Engineer: The target is a transcriptional regulatory protein from Mycobacteriaceae, possibly just one domain: MQDWVQAGFRILAEDGVKALTIDRLCRRLGVTKGSFYWHFSDMKTYRQALVETWAAVRDEDRGDFDALSALPPRERLSRMMTSLVGPRHWMLERAMREWARSEDSVAEAVRSSDRRVLKAVRQVFLDDGFDPDAADMRANATFAAGIGFLHLAGSRPSPRAVGRREQFLDVMLRH

The starting design is a 63-residue minibinder: DDDDDDDDDDDQFRQALFAVLKRFAERYGKNGSEGDKQAFELLKDVAREIYPDDEELMSFVDS

This is the structural model for those sequences.
């Protein structure tokens, strides 16, 4: 089960959803189509398992955000942004958002994940002493910029772009 | 000490920031909520702080 899911995430991140075929999965895993059908009745069922697993991993990431509550606000935001645009995350994150453009169930999973992230970002601003309206405004601006950085990252994030994002967070946190 | 300044990493961040600013200007021009206008002003301050000598970007944020 998990080997099939990890192979699917790699194919999505590297080549997008149209490359996600039973043949491609079997070649990557070194197994037969019979092995695929042992686990999944069809490709639709497999795709649904991928989306559900991705959403569950994002929920687990939110638990990790709770563990950040003892860190300074800038570090909390930096780590949250890295979970989206960091070198190990950005390809799959972008692939899921591209897939969401053509599949309503994926779009809903992405929106649900985004609402949870936005709530965590908003809480950083509340914890730093901003009133609720200011925290809403700053969280929305920060998240919108993060999505923009994700879609414009090119082939992968650069170290100087990371430094610029830290400058960005300094401005967002300024009272 | 690196000689590949022509593919400056700032182009990636600059492009993303400029795209976000343009989207905010289009969506939240004169008719945005007060919170949206404040968010837009804050994002323009990011551009002013990071790219004060960028003529194109400064012309946009000061227009």
């Amino acid at each position: 089960m998990q080997d099939w899911v990890q192979a699917g995430f790699r194919i999505l991140a590297e080549d997008g959803v149209k490359a996600l075929t039973i043949d491609r999965l079997c070649r990557r895993l070194g197994v037969t189509k019979g092995s695929f059908y042992w686990h999944f009745s069809d490709m639709k069922t497999y795709r649904q398992a991928l989306v559900e697993t991705w959403a569950a991993v994002r929920d687990e990431d939110r638990g990790d955000f709770d563990a950040l509550s003892a860190l300074p606000p800038r570090e909390r935001l930096s780590r949250m942004m890295t979970s989206l645009v960091g070198p190990r995350h950005w390809m799959l994150e972008r692939a899921m958002r591209e897939w969401a453009r053509s599949e309503d169930s994926v779009a809903e999973a992405v929106r649900s994940s985004d609402r949870r992230v936005l709530k965590a970002v908003r809480q950083v601003f509340l914890d730093d002493g901003f009133d609720p309206d200011a925290a809403d405004m700053r969280a929305n601006a920060t998240f919108a910029a993060g999505i923009g950085f994700l879609h414009l990252a090119g082939s992968r994030p650069s170290p100087r772009a990371v430094g610029r994002r830290e400058q960005f967070l300094d401005v967002m946190l300024r009272h | 000490d690196d000689d590949d300044d022509d593919d400056d990493d700032d182009d990636q961040f600059r492009q993303a920031l400029f795209a976000v600013l343009k989207r905010f200007a289009e969506r939240y021009g004169k008719n945005g909520s007060e919170g949206d206008k404040q968010a837009f002003e804050l994002l323009k301050d990011v551009a002013r702080e990071i790219y004060p000598d960028d003529e194109e970007l400064m012309s946009f944020v000061d227009s």

How does it sit?

Analyst: All structures and binding effects here are computational predictions, not measurements. Residue numbers above 100 are the target's; lower ones are the binder's. Helix 1 lays F13, A16, V20 and F24 along target A144, A145, F149 and L152. Helix 2 sets L42, L43 and V46 against target M137, A141, F168, V171 and M172. Binder D10 and E49 form salt bridges with target R164 and R174.

Engineer: Take G35S+L43I, in helix 2. G35 grazes M137, and L43 rests on A141 and F168. Which binds more strongly, this design or the start?

Analyst: The variant is predicted to, and becomes the parent. S35 still only grazes M137, while I43 meets M172. F24 gains A141, and D6 pairs with R160. Isoleucine's branched shape may fit this hydrophobic patch better, though S35 could contribute.

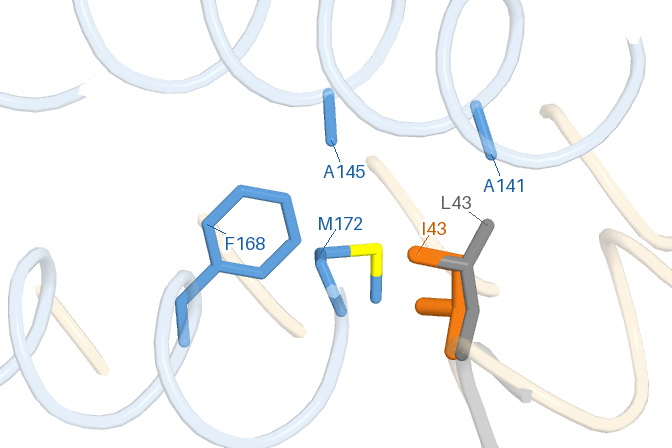
L43I near target A141, F168 and M172, with the old side chain gray, the new one orange and target residues blue. Each close-up shows one of several predicted models, with close polar atoms joined by dashes; the discussion ignores those that don't recur across predictions.

Engineer: Does A16V+Y51V raise binding? A16 sits against F149 and L152; Y51, in a loop, brushes R164.

Analyst: No, predicted binding falls sharply, with no reliable pose. Valine may crowd the space at 16, but the mutations can't be separated.

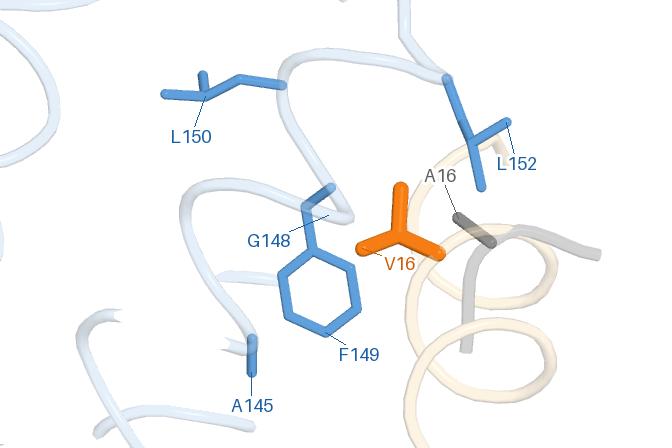
A16V, laid onto the parent's pose, near target G148, F149 and L152.

Engineer: How would I43L+D45E+Y51V change the interaction? I43 contacts M172, D45 skims V171, and Y51 brushes R164.

Analyst: It is expected to weaken it. L43 returns to A141, E45 has no steady partner, and V51 skims R164. Despite some gains elsewhere, the D10–R160, F13–R165 and E49–V171 contacts go. That fits a preference for isoleucine at 43 without proving it.

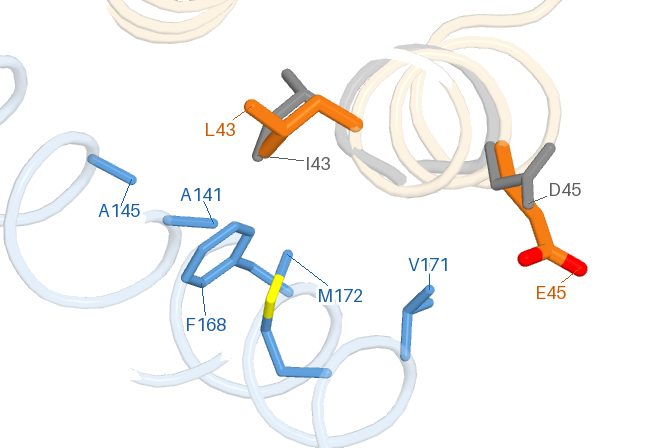
I43L+D45E near target A141, V171 and M172.

Engineer: Rank D9A+A16V+V46A against the parent. D9 hydrogen-bonds to S158, A16 touches F149 and L152, and V46 lies on F168 and V171.

Analyst: They look equivalent in the predictions, so the parent stays. A9 loses S158, V16 adds G148, and A46 keeps both partners. The binder shifts, bringing F13 and L17 onto F168 but breaking the D6–R160 and D10–R164 salt bridges. Gains and losses may cancel.

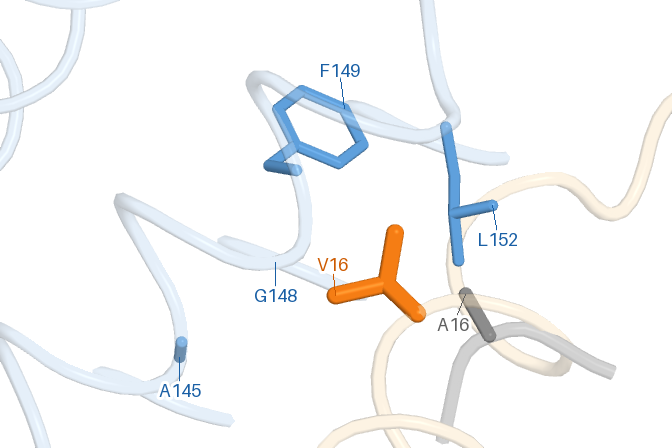
A16V near target G148, F149 and L152.

Engineer: Does D6W+D9H+R27W, all in helix 1, raise binding? D6 pairs with R160, D9 bonds to S158, and R27 just reaches A144.

Analyst: It doesn't; computed binding is far lower, and the placement is uncertain. Trading acids for rings beside a target arginine plausibly costs electrostatic attraction.

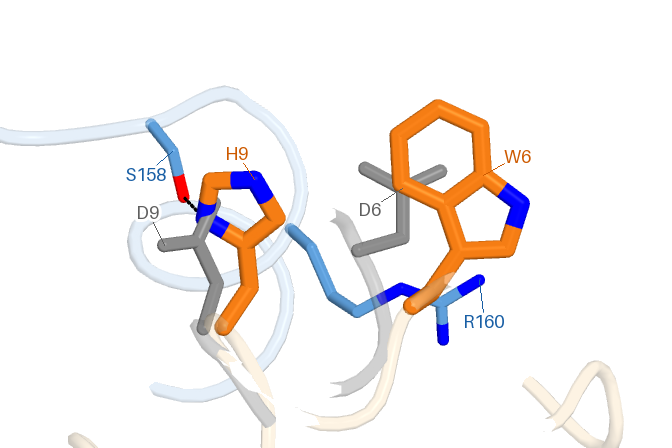
D9H+D6W near target S158 and R160.

Engineer: What would Q12R+A16V do? Q12 has no steady partner, and A16 lies against F149 and L152.

Analyst: It would greatly weaken the modelled interaction. R12 hydrogen-bonds to S155 and V16 adds G148, while the D6–R160 salt bridge and E49–V171 contact disappear. These changes don't readily explain so large a drop.

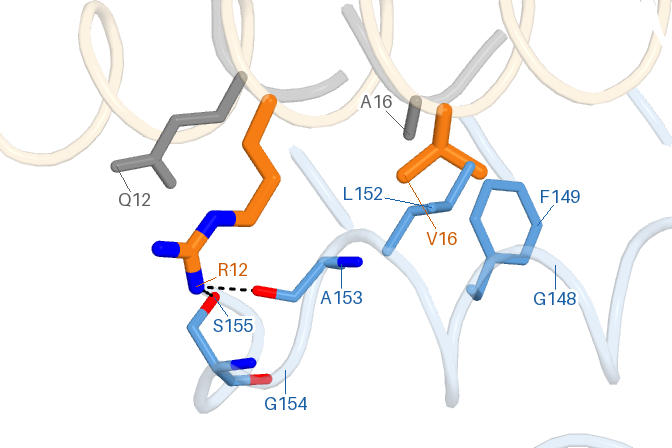
A16V+Q12R near target G148, F149, L152 and S155.

Engineer: Which is stronger, F13H+E49L+I50F or the parent? F13 nestles against F149, R164 and R165. E49 touches V171 and pairs with R174; I50 meets R164 and Q167.

Analyst: The parent, by a wide predicted margin. The variant has no dependable pose. Histidine is smaller and more polar than phenylalanine, leucine can't form a salt bridge, and a ring at 50 adds bulk. Any could be responsible.

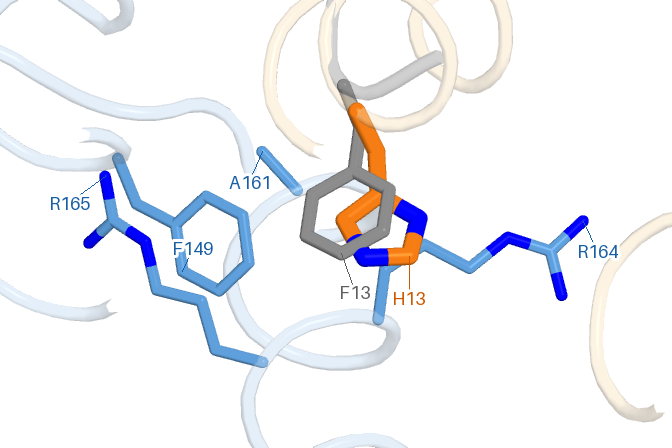
F13H, laid onto the parent's pose, near target F149, R164 and R165.

Engineer: Is binding raised by D9E+F13L+A19R? D9 bonds to S158, F13 contacts F149, R164 and R165, and A19 has no regular partner.

Analyst: No, it is predicted to drop steeply. The binder docks differently, with L13 on I147, G148 and H151, E9 grazing R101, and R19 unengaged. The phenyl ring may help anchor the original arrangement.

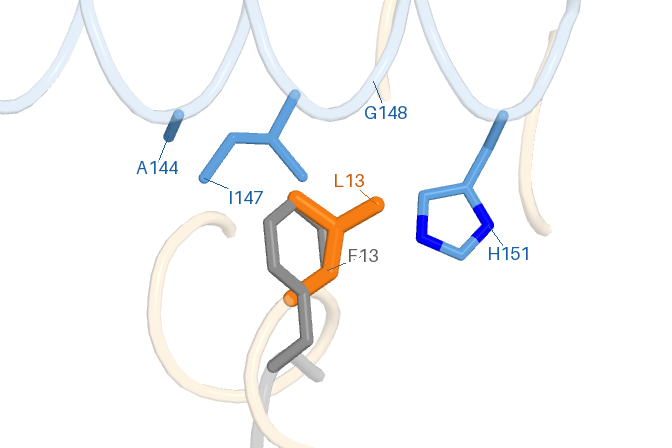
F13L, with the old binder laid onto the new pose, near target I147, G148 and H151.

Engineer: How would D10S+A39D+I43Q affect things? D10 lies on R160 and pairs with R164, A39 touches M137, and I43 touches M172.

Analyst: Expected binding is much weaker, and no trustworthy pose emerges. The design removes a salt bridge and puts polar groups beside methionines, where shedding water is probably costly.

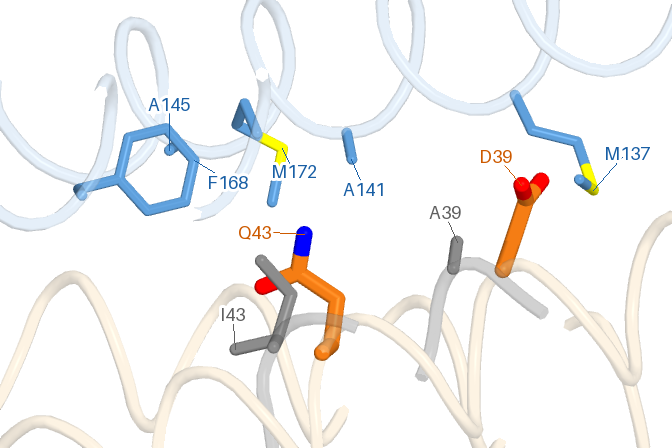
I43Q+A39D near target M137, A141 and M172.

Engineer: Compare D9Q+Q15F+I50N with the parent. D9 bonds to S158, Q15 skims L152, and I50 rests on R164 and Q167.

Analyst: The parent is predicted to bind far more strongly; the variant's position is unresolved. Asparagine offers less nonpolar surface and suits helices poorly, which could matter at 50, though it isn't tested alone.

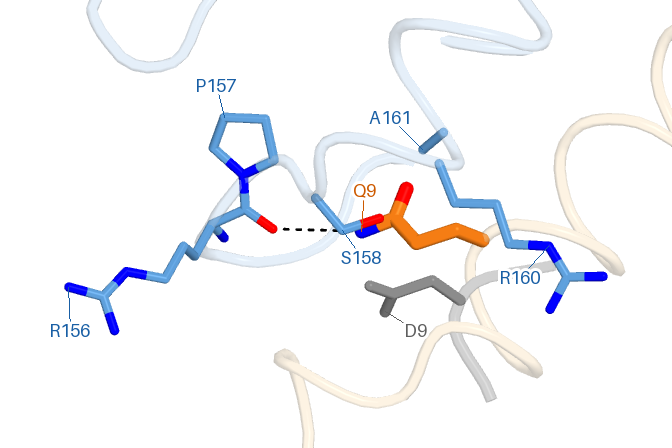
D9Q near target S158, R160 and A161.

Engineer: Does D6E+I50M raise binding? D6 pairs with R160, and I50 leans on R164 and Q167.

Analyst: No, it lowers predicted binding greatly and leaves the pose in doubt. Charge and hydrophobic character are both kept, so side-chain length or shape may matter at one or both sites.

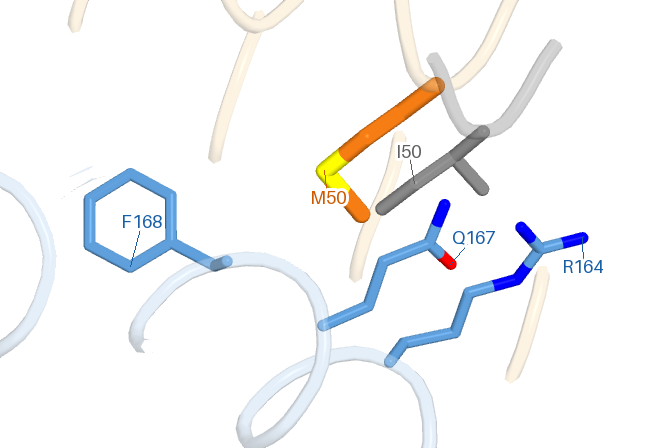
I50M near target R164, Q167 and F168.

Engineer: How would D6Q+D9T+L42M change the interaction? D6 pairs with R160, D9 bonds to S158, and L42 sits among M137, R138 and M172.

Analyst: It would be much weaker in the model, without a credible pose. Losing the charge at 6 is one possible cause; replacing leucine with the more flexible methionine is another.

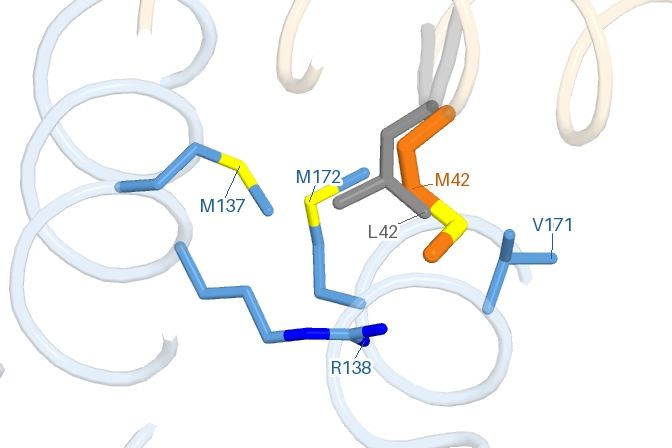
L42M, laid onto the parent's pose, near target M137, R138 and M172.

Engineer: Rank D9A+Q12R+V46A against the parent. D9 bonds to S158, Q12 has no steady contact, and V46 lies on F168 and V171.

Analyst: The variant is predicted to be stronger and becomes the parent. A9 skims S158 and A161, R12 rests on A153, and A46 keeps its partners. L17 and I50 gain F168, and D6 hydrogen-bonds to the R160 backbone. A smaller residue at 46 may let its neighbors close around F168. With A16V in place of Q12R, the design only tied, so the combination seems to matter.

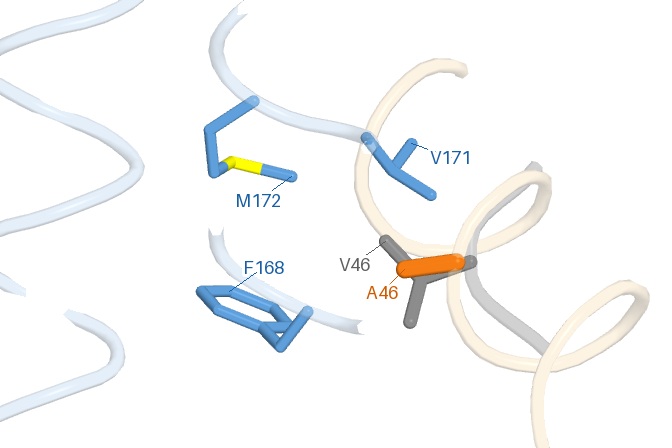
V46A near target F168, V171 and M172.

Engineer: Does D1N+Y51V raise binding? D1 has no steady contact, and Y51 now rests on R164.

Analyst: It doesn't; predicted binding is flat, and the parent stays. Neither new residue holds onto the target, while contacts elsewhere are traded, V20 swapping G148 and F149 for A144. The tyrosine seems dispensable here.

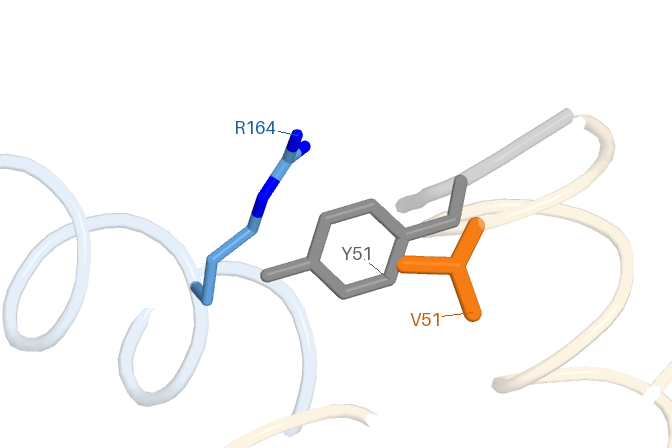
Y51V near target R164.

Engineer: What would F13Y+A39Y+I50P do? F13 contacts F149, R164 and R165, and A39 touches M137. I50 meets R164, Q167 and F168, and its backbone hydrogen-bonds to R164.

Analyst: Computed binding weakens drastically, with no reliable placement. Proline can distort helix 2, while the tyrosines add a hydroxyl at 13 and considerable bulk at 39. All are plausible liabilities.

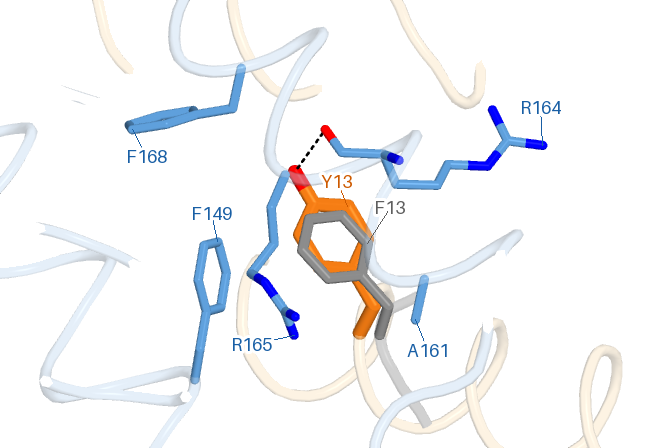
F13Y near target F149, R164 and R165.

Engineer: Which binds more strongly, D5Q+A39Y+Y51L or the parent? D5 forms a salt bridge with R156, A39 touches M137, and Y51 touches R164.

Analyst: The predictions heavily favor the parent and can't place the variant with confidence. Every replacement of A39 has come in a much weaker design, suggesting limited room, but D5's lost charge may count too.

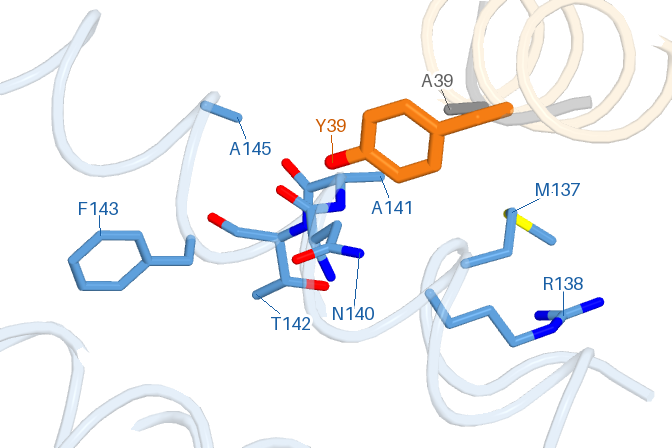
A39Y, laid onto the parent's pose, near target M137, R138 and A141.

Engineer: Does D7Y+A46W raise binding? D7 pairs with R160, and A46 sits against F168 and V171.

Analyst: No, expected binding is far lower, and the pose is uncertain. Tryptophan probably overfills a site that accepts alanine or valine, and tyrosine gives up a salt bridge.

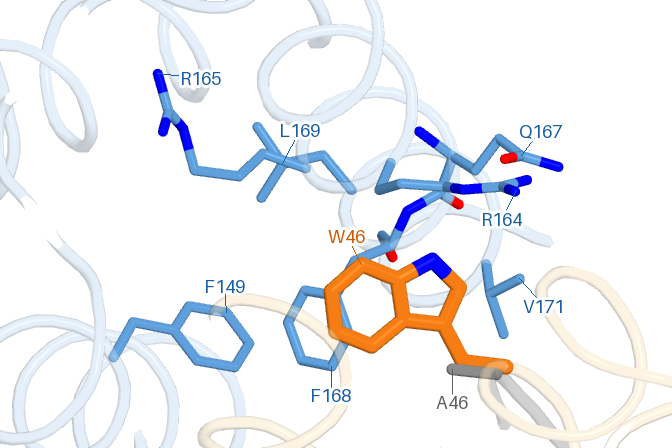
A46W, laid onto the parent's pose, near target F168 and V171.

Engineer: How would R14A+A16V change the interaction? R14 has no steady target contact; A16 touches F149 and L152.

Analyst: It is predicted to weaken it. A14 stays unengaged, and V16 again adds G148. Packing grows elsewhere, but D5 loses its salt bridge to R156, and D6 its hydrogen bonds to S158 and R160. Valine may nudge helix 1 away from those polar partners, as D6 also loses a bond in the other A16V designs with reliable poses.

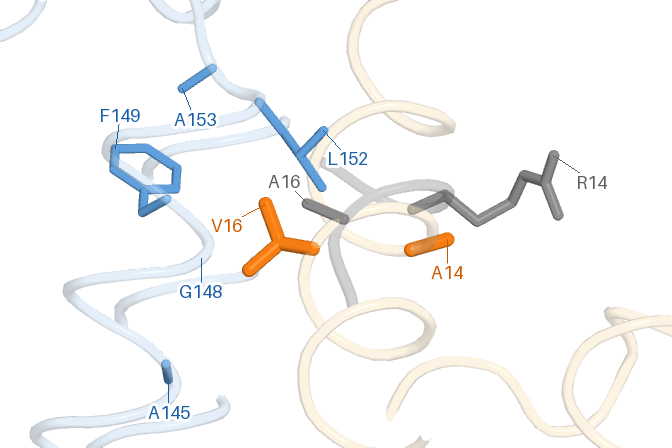
A16V+R14A near target G148, F149 and L152.

Engineer: Which design comes out best overall?

Analyst: The one carrying D9A+Q12R+G35S+L43I+V46A. It is predicted to bind far better than the start, with a confidently modelled interface: DDDDDDDDADDRFRQALFAVLKRFAERYGKNGSESDKQAFELIKDAAREIYPDDEELMSFVDS

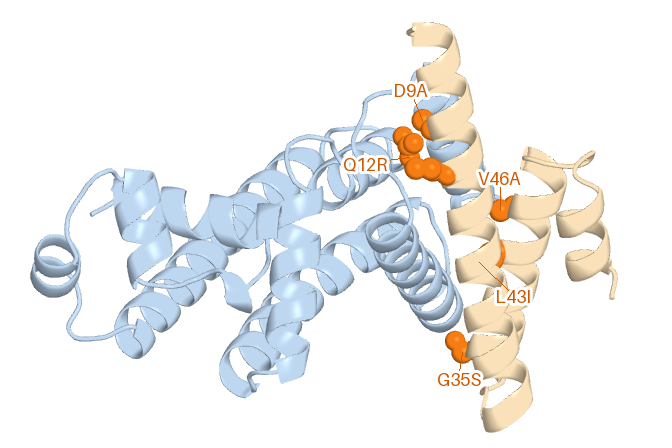
The final complex, with the target pale blue, the binder pale orange and side chains that differ from the start as orange spheres.

Engineer: So what does this target want from a binder?

Analyst: The predictions favor a hydrophobic core with acidic edges, although mutations always came in groups, so individual preferences are inferences. On helix 1, that means phenylalanine at 13 against target F149, R164 and R165, alanine at 16 beside F149 and L152, and nonpolar L17, V20 and F24 alongside. On helix 2, it means small residues at 39 and 46, with L42, I43 and I50 covering target M137, F168, V171 and M172 between them.

At the edges, they favor binder D5, D6, D7, D10 and E49 facing target R156, R160, R164 and R174. Position 9 can do without its acid, arginine at 12 works in the best combination, and 51 appears more forgiving. They argue against bulk at 16, 39 or 46, polar residues in the hydrophobic patch, proline at 50, and replacing F13 or D6, even with similar side chains.